# Editing a minibinder against bacterial small ribosomal subunit protein bS18

Target, bS18: MAYAQRPKTRKRSFSRRKVCRFCADKDFKLDYKSPKLLGLFITERGKIIPRRITGNCALHQRALTTAVKRARTLALIPFTATHA

Starting binder: SRERREIRELQRHARRILRRYPSRLSPEIRRLLASILASLRVFEEQGGFTPEDRRDARELLRRIEALVQ

Predicted complex (target, then binder):
């Protein structure tokens, strides 16, 4: 009955965990060693699609960025940056 | 507005993929599409959807559709 002014109702609404779909599903794994999946997130210019488009949380976006850098070093991604 | 119309076109594309290929969507891709829809709704409400953002979203959706077809 508190008019939700402060702490109470926030707790209930906040616990819905609908912020990042990848974070909400603990069984979901971004397989950043899979070139097909990584390739979805890289533009023709070699830019990694920003999280404001994908909805990735900061944690998953950092994992994506690291995976892309690693894949480029290992030549697993077909030099999209060279044709950008 | 033009920006909102473009956002709604992208939303329709994402929803079409979800409806058209329900058995071909991996859990990862299905969650990605839902996440894209949520992001597009934020743009629709708040603006700030640049031409670069539109190009990026369109390219992402095109690639997802090609993967699940």
């Amino acid at each position: 009955m508190a008019y939700a002014q402060r702490p109470k109702t926030r707790k209930r609404s906040f616990s819905r965990r609908k912020v990042c779909r990848f974070c909400a599903d603990k069984d979901f794994k971004l397989d950043y060693k899979s070139p097909k999946l990584l390739g979805l997130f890289i533009t023709e210019r070699g830019k990694i699609i920003p999280r404001r488009i994908t909805g990735n949380c900061a944690l998953h976006q950092r994992a994506l960025t690291t995976a892309v850098k690693r894949a480029r070093t290992l030549a697993l991604i077909p030099f999209t940056a060279t044709h950008a | 507005s033009r920006e909102r119309r473009e956002i709604r076109e992208l939303q329709r594309h994402a929803r079409r993929i979800l409806r058209r290929y329900p058995s071909r969507l991996s859990p990862e891709i299905r969650r990605l599409l839902a996440s894209i829809l949520a992001s597009l709704r934020v743009f629709e409400e708040q603006g700030g959807f640049t031409p670069e953002d539109r190009r990026d979203a369109r390219e992402l959706l095109r690639r997802i559709e090609a993967l699940v077809q």

All structures and binding effects were computed rather than measured, and may be mistaken.

## F to Q at position 43, D to Y at position 53

The binder's F43 and D53 both lay against target I53 and reached target R52, the aspartate through a salt bridge. The predicted complex bearing both edits was looser than with the starting design, which remained the current lead. No reliable pose emerged, so neither edit could be singled out.

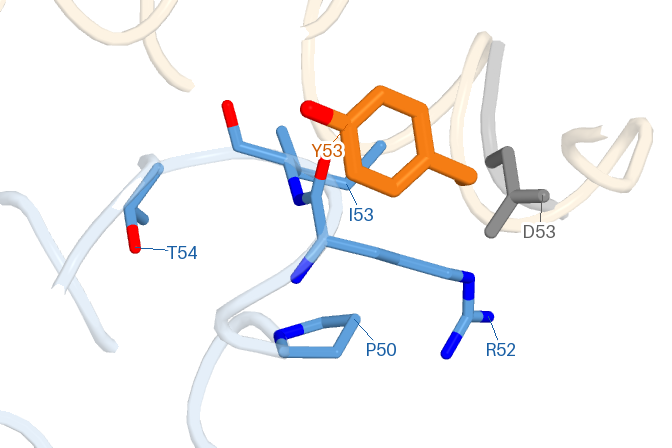
D to Y at position 53, overlaid on the earlier pose, with the old side chain gray, the new one orange and target residues, including R52 and I53, blue. Only one of the repeated predictions is pictured each time, with dashes for its possible hydrogen bonds; the description keeps to bonds found in a majority of the models.

## E to R at position 28

In the binder's second helix, E28 rested on target F28. With arginine there, the target was predicted to find the binder an essentially unchanged partner. The arginine formed a salt bridge and a backbone hydrogen bond with target D27, while binder R31 left target F28. Gain and loss may have cancelled, and the edit was not kept.

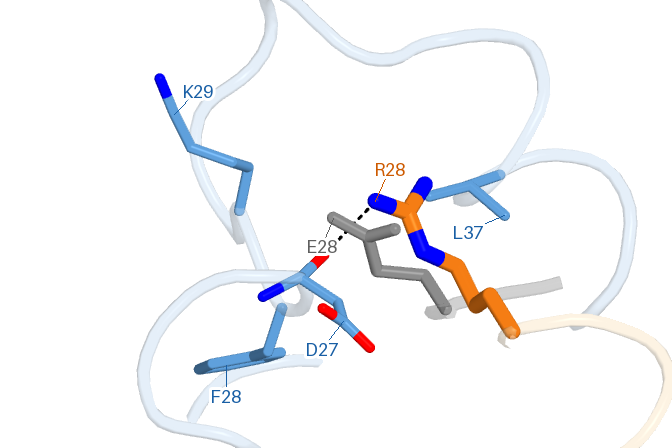
E to R at position 28, with target D27 and F28.

## D to V at position 53, D to T at position 56

These third-helix aspartates paired with target R52 and K47, respectively. The mutant's modelled grip was looser than before, and it was set aside. It could not be placed dependably, although removing two acids opposite basic residues plausibly cost electrostatic attraction.

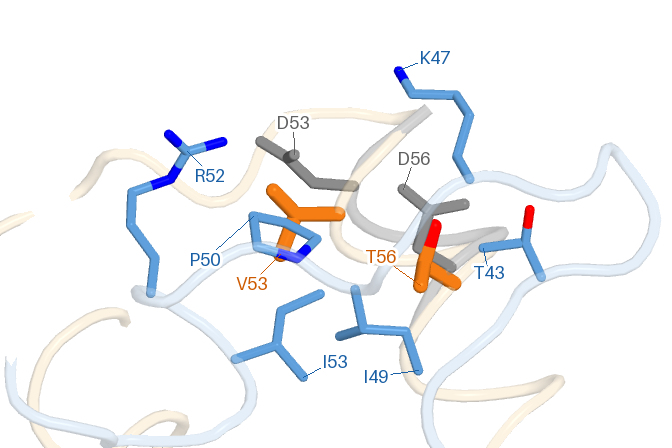
D to V at position 53 and D to T at position 56, with target K47, R52 and I53.

## R to N at position 63

Binder R63, in the third helix, hydrogen-bonded to the target backbone at G39 and I42 and leaned on target L40 and T43. The predicted outcome was a large gain in binding, and this mutant became the current lead.

Asparagine bonded to the backbone of target L40 and I42, and binder L60 traded contact with target L40 for T54. A short, neutral amide may have satisfied this backbone while giving up less freedom than a long, flexible arginine.

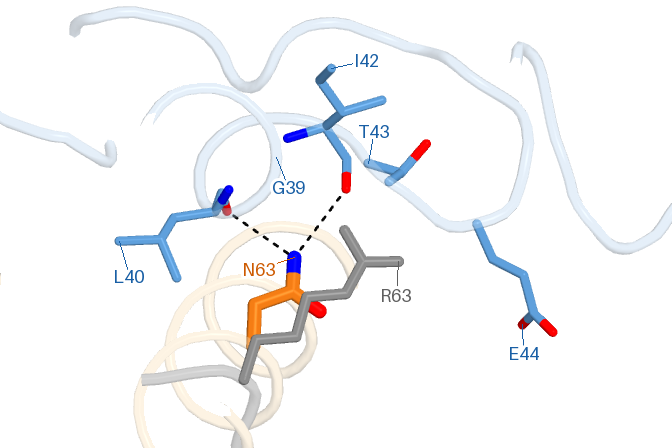
R to N at position 63, with target G39, L40 and I42.

## A to E at position 34, N to R at position 63

Binder A34, in the second helix, only grazed target R21, while N63 held the backbone of target L40 and I42. Once both edits were introduced, the computed interaction weakened, and neither was kept. Glutamate found no lasting partner, and arginine resumed its former backbone bonds. Given the preceding mutant, the reversal was the likelier cause.

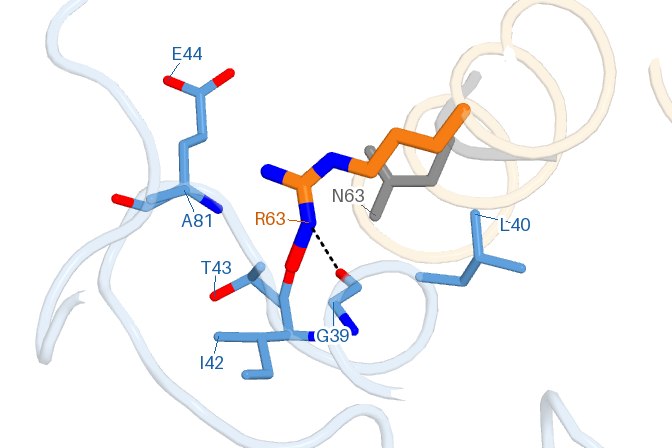
N to R at position 63, with target G39, L40 and I42.

## D to V at position 53, I to Y at position 64

Binder D53 paired with target R52 and touched target I53, whereas binder I64 merely brushed target L40. In the model, these edits left the binder far worse at binding, and the current lead stood. No credible pose was found. The lost charge, the added bulk or both could have been responsible.

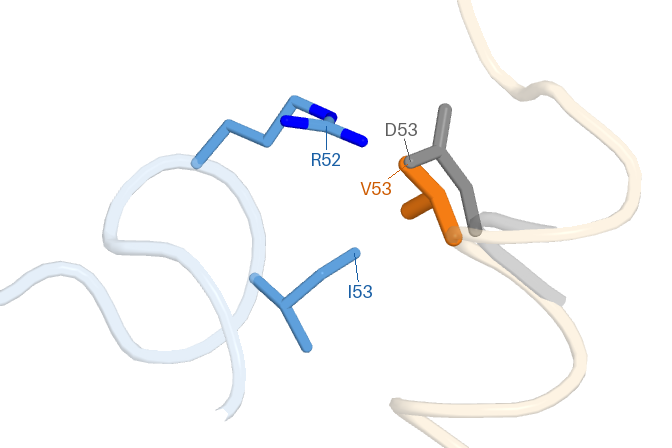
D to V at position 53, overlaid on the earlier pose, with target R52 and I53.

## D to E at position 53

This edit lengthened the acid facing target R52 and I53. The predicted complex was about as tight as with the current lead, which was retained. Glutamate preserved both the salt bridge and the contact with target I53, suggesting that the site tolerated extra length when the charge remained.

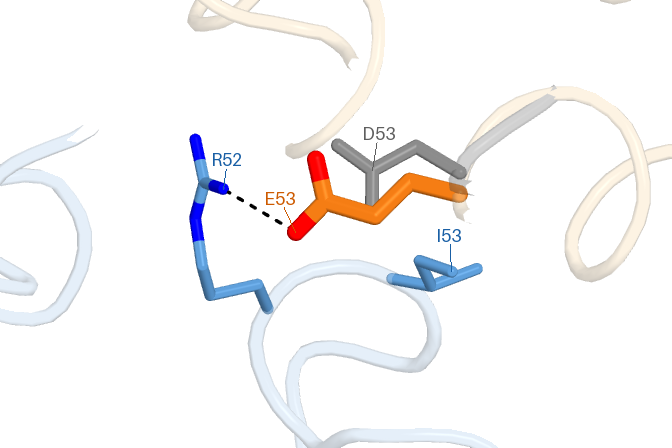
D to E at position 53, with the old binder overlaid on the new pose beside target R52 and I53.

## D to I at position 56, N to Y at position 63

Binder D56 paired with target K47 and touched target P50, and binder N63 bonded to the target backbone. The target was expected to find this mutant a much looser partner, and it was dropped. There was no trustworthy pose to explain why, though both edits replaced small polar groups with more hydrophobic ones.

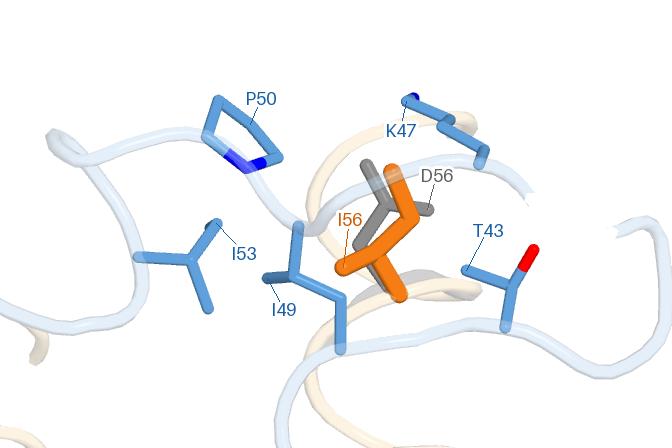
D to I at position 56, overlaid on the earlier pose, with target K47 and P50.

## E to N at position 59, I to V at position 64

Binder E59 touched target T43 and bonded to the backbone of target E44 despite their like charges, while binder I64 skimmed target L40. The mutant's predicted grip was scarcely tighter or looser than before, and it was not adopted. Asparagine kept only the T43 contact, and valine stayed marginal. Relief from repulsion perhaps offset the lost hydrogen bond.

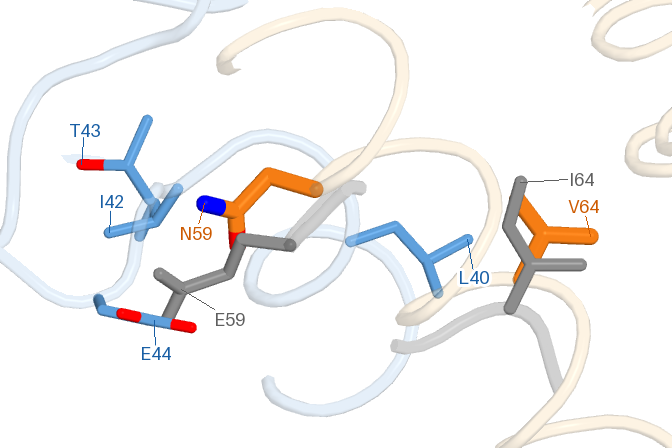
E to N at position 59 and I to V at position 64, with target L40, T43 and E44.

## D to Q at position 53, N to M at position 63

Binder D53 supplied the salt bridge to target R52, and N63 the bonds to target L40 and I42. The computed outcome was a large loss of binding, leaving the current lead in place. No pose was dependable, but glutamine's lack of charge and methionine's lack of a side-chain hydrogen-bond donor could each have mattered.

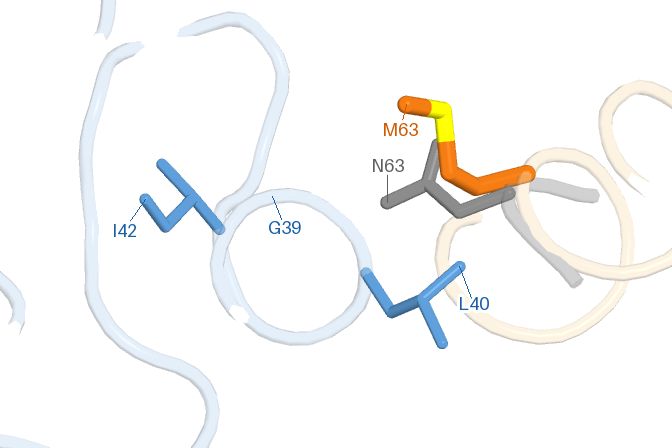
N to M at position 63, overlaid on the earlier pose, with target G39, L40 and I42.

## E to F at position 28, L to Y at position 32

Binder E28 touched target F28 and sat near the like-charged target D25. One turn along, binder L32 met target F22 and F41. Once both aromatics were introduced, the predicted interaction strengthened greatly, giving a new current lead that retained N63.

The phenylalanine nestled against target R21, F22, D25 and F28. The tyrosine contacted target R21, F41 and T54 and hydrogen-bonded to the T54 backbone. Broad rings probably suited this aromatic patch, and a repulsion disappeared, but neither edit was tested alone.

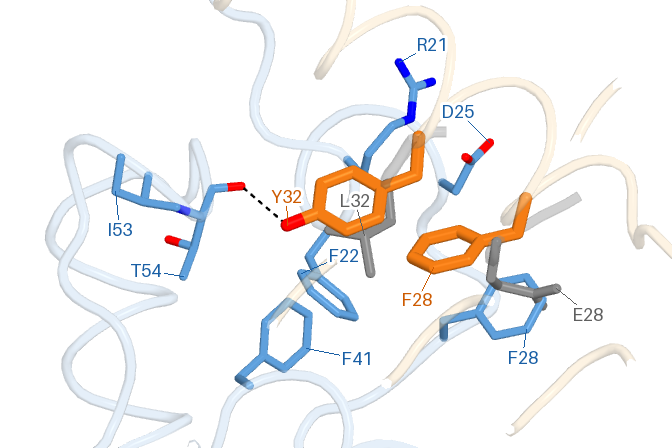
E to F at position 28 and L to Y at position 32, with target R21, F22, F28, F41 and T54.

## R to G at position 31

Binder R31 formed a salt bridge with target D25 and lay against the like-charged target R21. In the model, glycine left the binder worse at binding, so arginine stayed. The salt bridge vanished, as did a hydrogen bond from binder S35 to target R21. These losses, perhaps with a less stable helix, apparently outweighed any relief from repulsion.

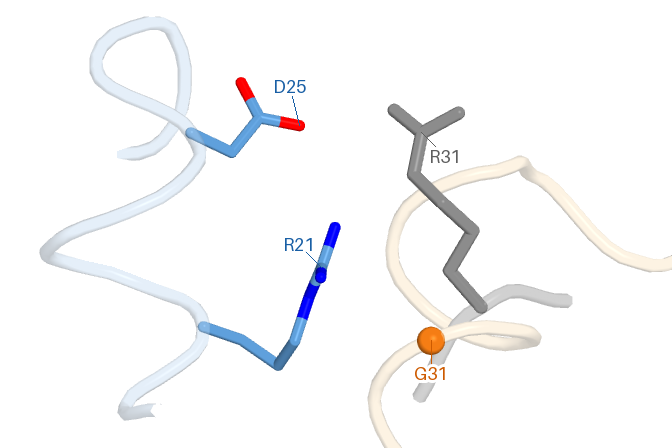
R to G at position 31, with target R21 and D25.

## S to Q at position 35

Binder S35, in the second helix, hydrogen-bonded to target R21. The predicted complex bearing glutamine was far looser than with the current lead, which stood. Glutamine reached target C20, R21, T54, G55 and N56, but the pose shifted, and binder F28 lost target R21 and D25. The longer side chain seemingly made its contacts at its neighbours' expense.

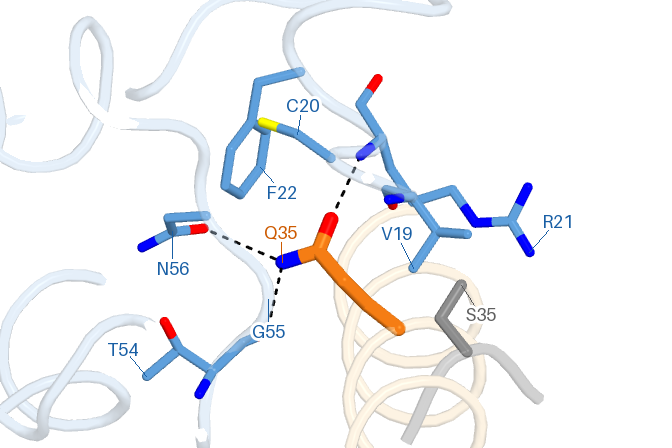
S to Q at position 35, with target C20, R21, T54, G55 and N56.

## D to M at position 56

Binder D56 paired with target K47 and rested on target P50 and I53. With methionine engineered in, the target was predicted to find the binder a much looser partner, and the edit was discarded. Methionine touched target T43, K47, I49, P50 and I53, but this wider packing apparently could not replace the salt bridge.

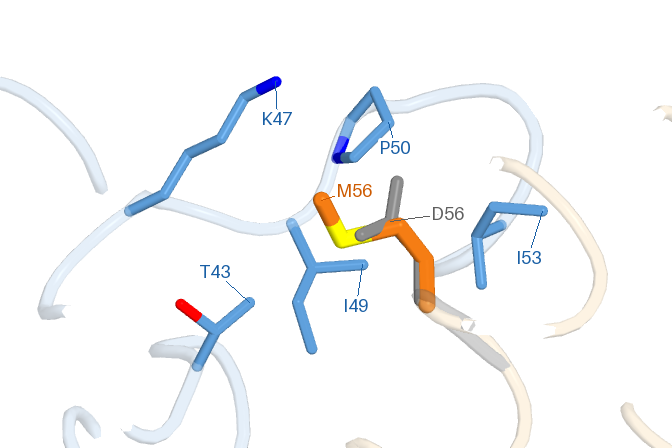
D to M at position 56, with target T43, K47, I49, P50 and I53.

## V to S at position 42, L to V at position 60

Binder V42 just reached target R17, and binder L60 sat against target I49. The mutant's computed grip was far looser than before, and it was not carried forward. Serine had no stable contact and valine still met I49, but the binder moved, and its Y32 lost the hydrogen bond to target T54. Reduced hydrophobic bulk at either position may have unseated it.

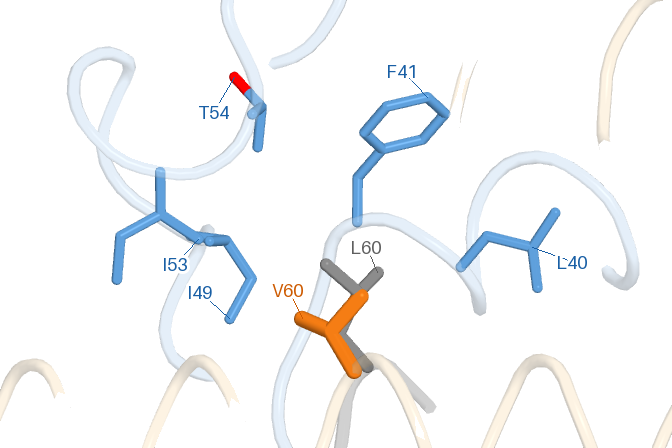
L to V at position 60, with target F41, I49 and I53.

## S to D at position 35, L to Y at position 67

Binder S35 hydrogen-bonded to target R21, and binder L67, near the end of the third helix, touched target L40. The predicted outcome was a gain in binding, making this mutant the current lead.

Aspartate formed a salt bridge with target R21, and tyrosine spanned target K36 and L40. A short acid may have fitted where glutamine had not, and the ring may have added useful packing, but their contributions were not separated.

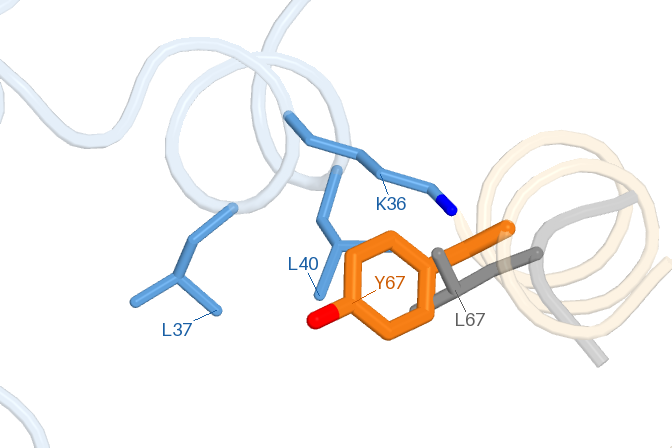
L to Y at position 67, with target K36, L37 and L40.

## The final design and what the predictions favored

This last mutant was the best overall and was predicted to bind far better than the start. It carried F28, Y32, D35, N63 and Y67.

Final binder: SRERREIRELQRHARRILRRYPSRLSPFIRRYLADILASLRVFEEQGGFTPEDRRDARELLRNIEAYVQ

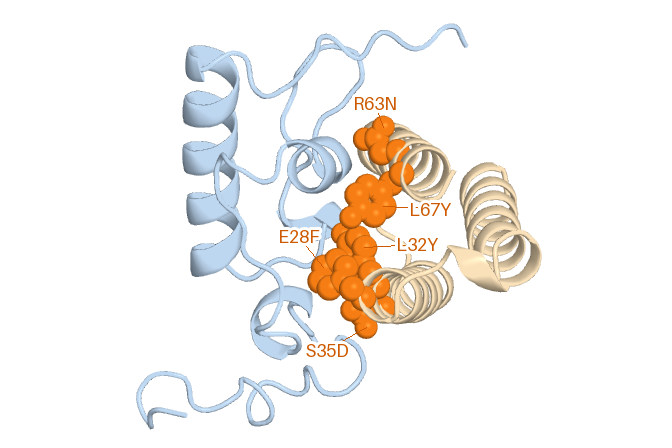
The whole final complex, with the target pale blue, the binder pale orange and side chains that differ from the start as orange spheres.

On the binder's second helix, the predictions favored aromatic rings at positions 28 and 32, introduced together, against target F22, F28 and F41. They also favored arginine at 31 opposite target D25, and a short polar or acidic residue at 35 opposite target R21.

On the third helix, they favored aspartate or glutamate at 53 for target R52, aspartate at 56 for target K47, and a small amide at 63 for the target backbone from G39 to I42. Leucine at 60 and tyrosine at 67 supplied packing, though the evidence for each came from paired edits.

The changes to avoid, according to the predictions, were glycine at 31, glutamine at 35, uncharged replacements at 56 and probably 53, and long or bulky side chains at 63. Extra contacts did not help predicted binding when they displaced the aromatic pair or sacrificed the salt bridge from position 56.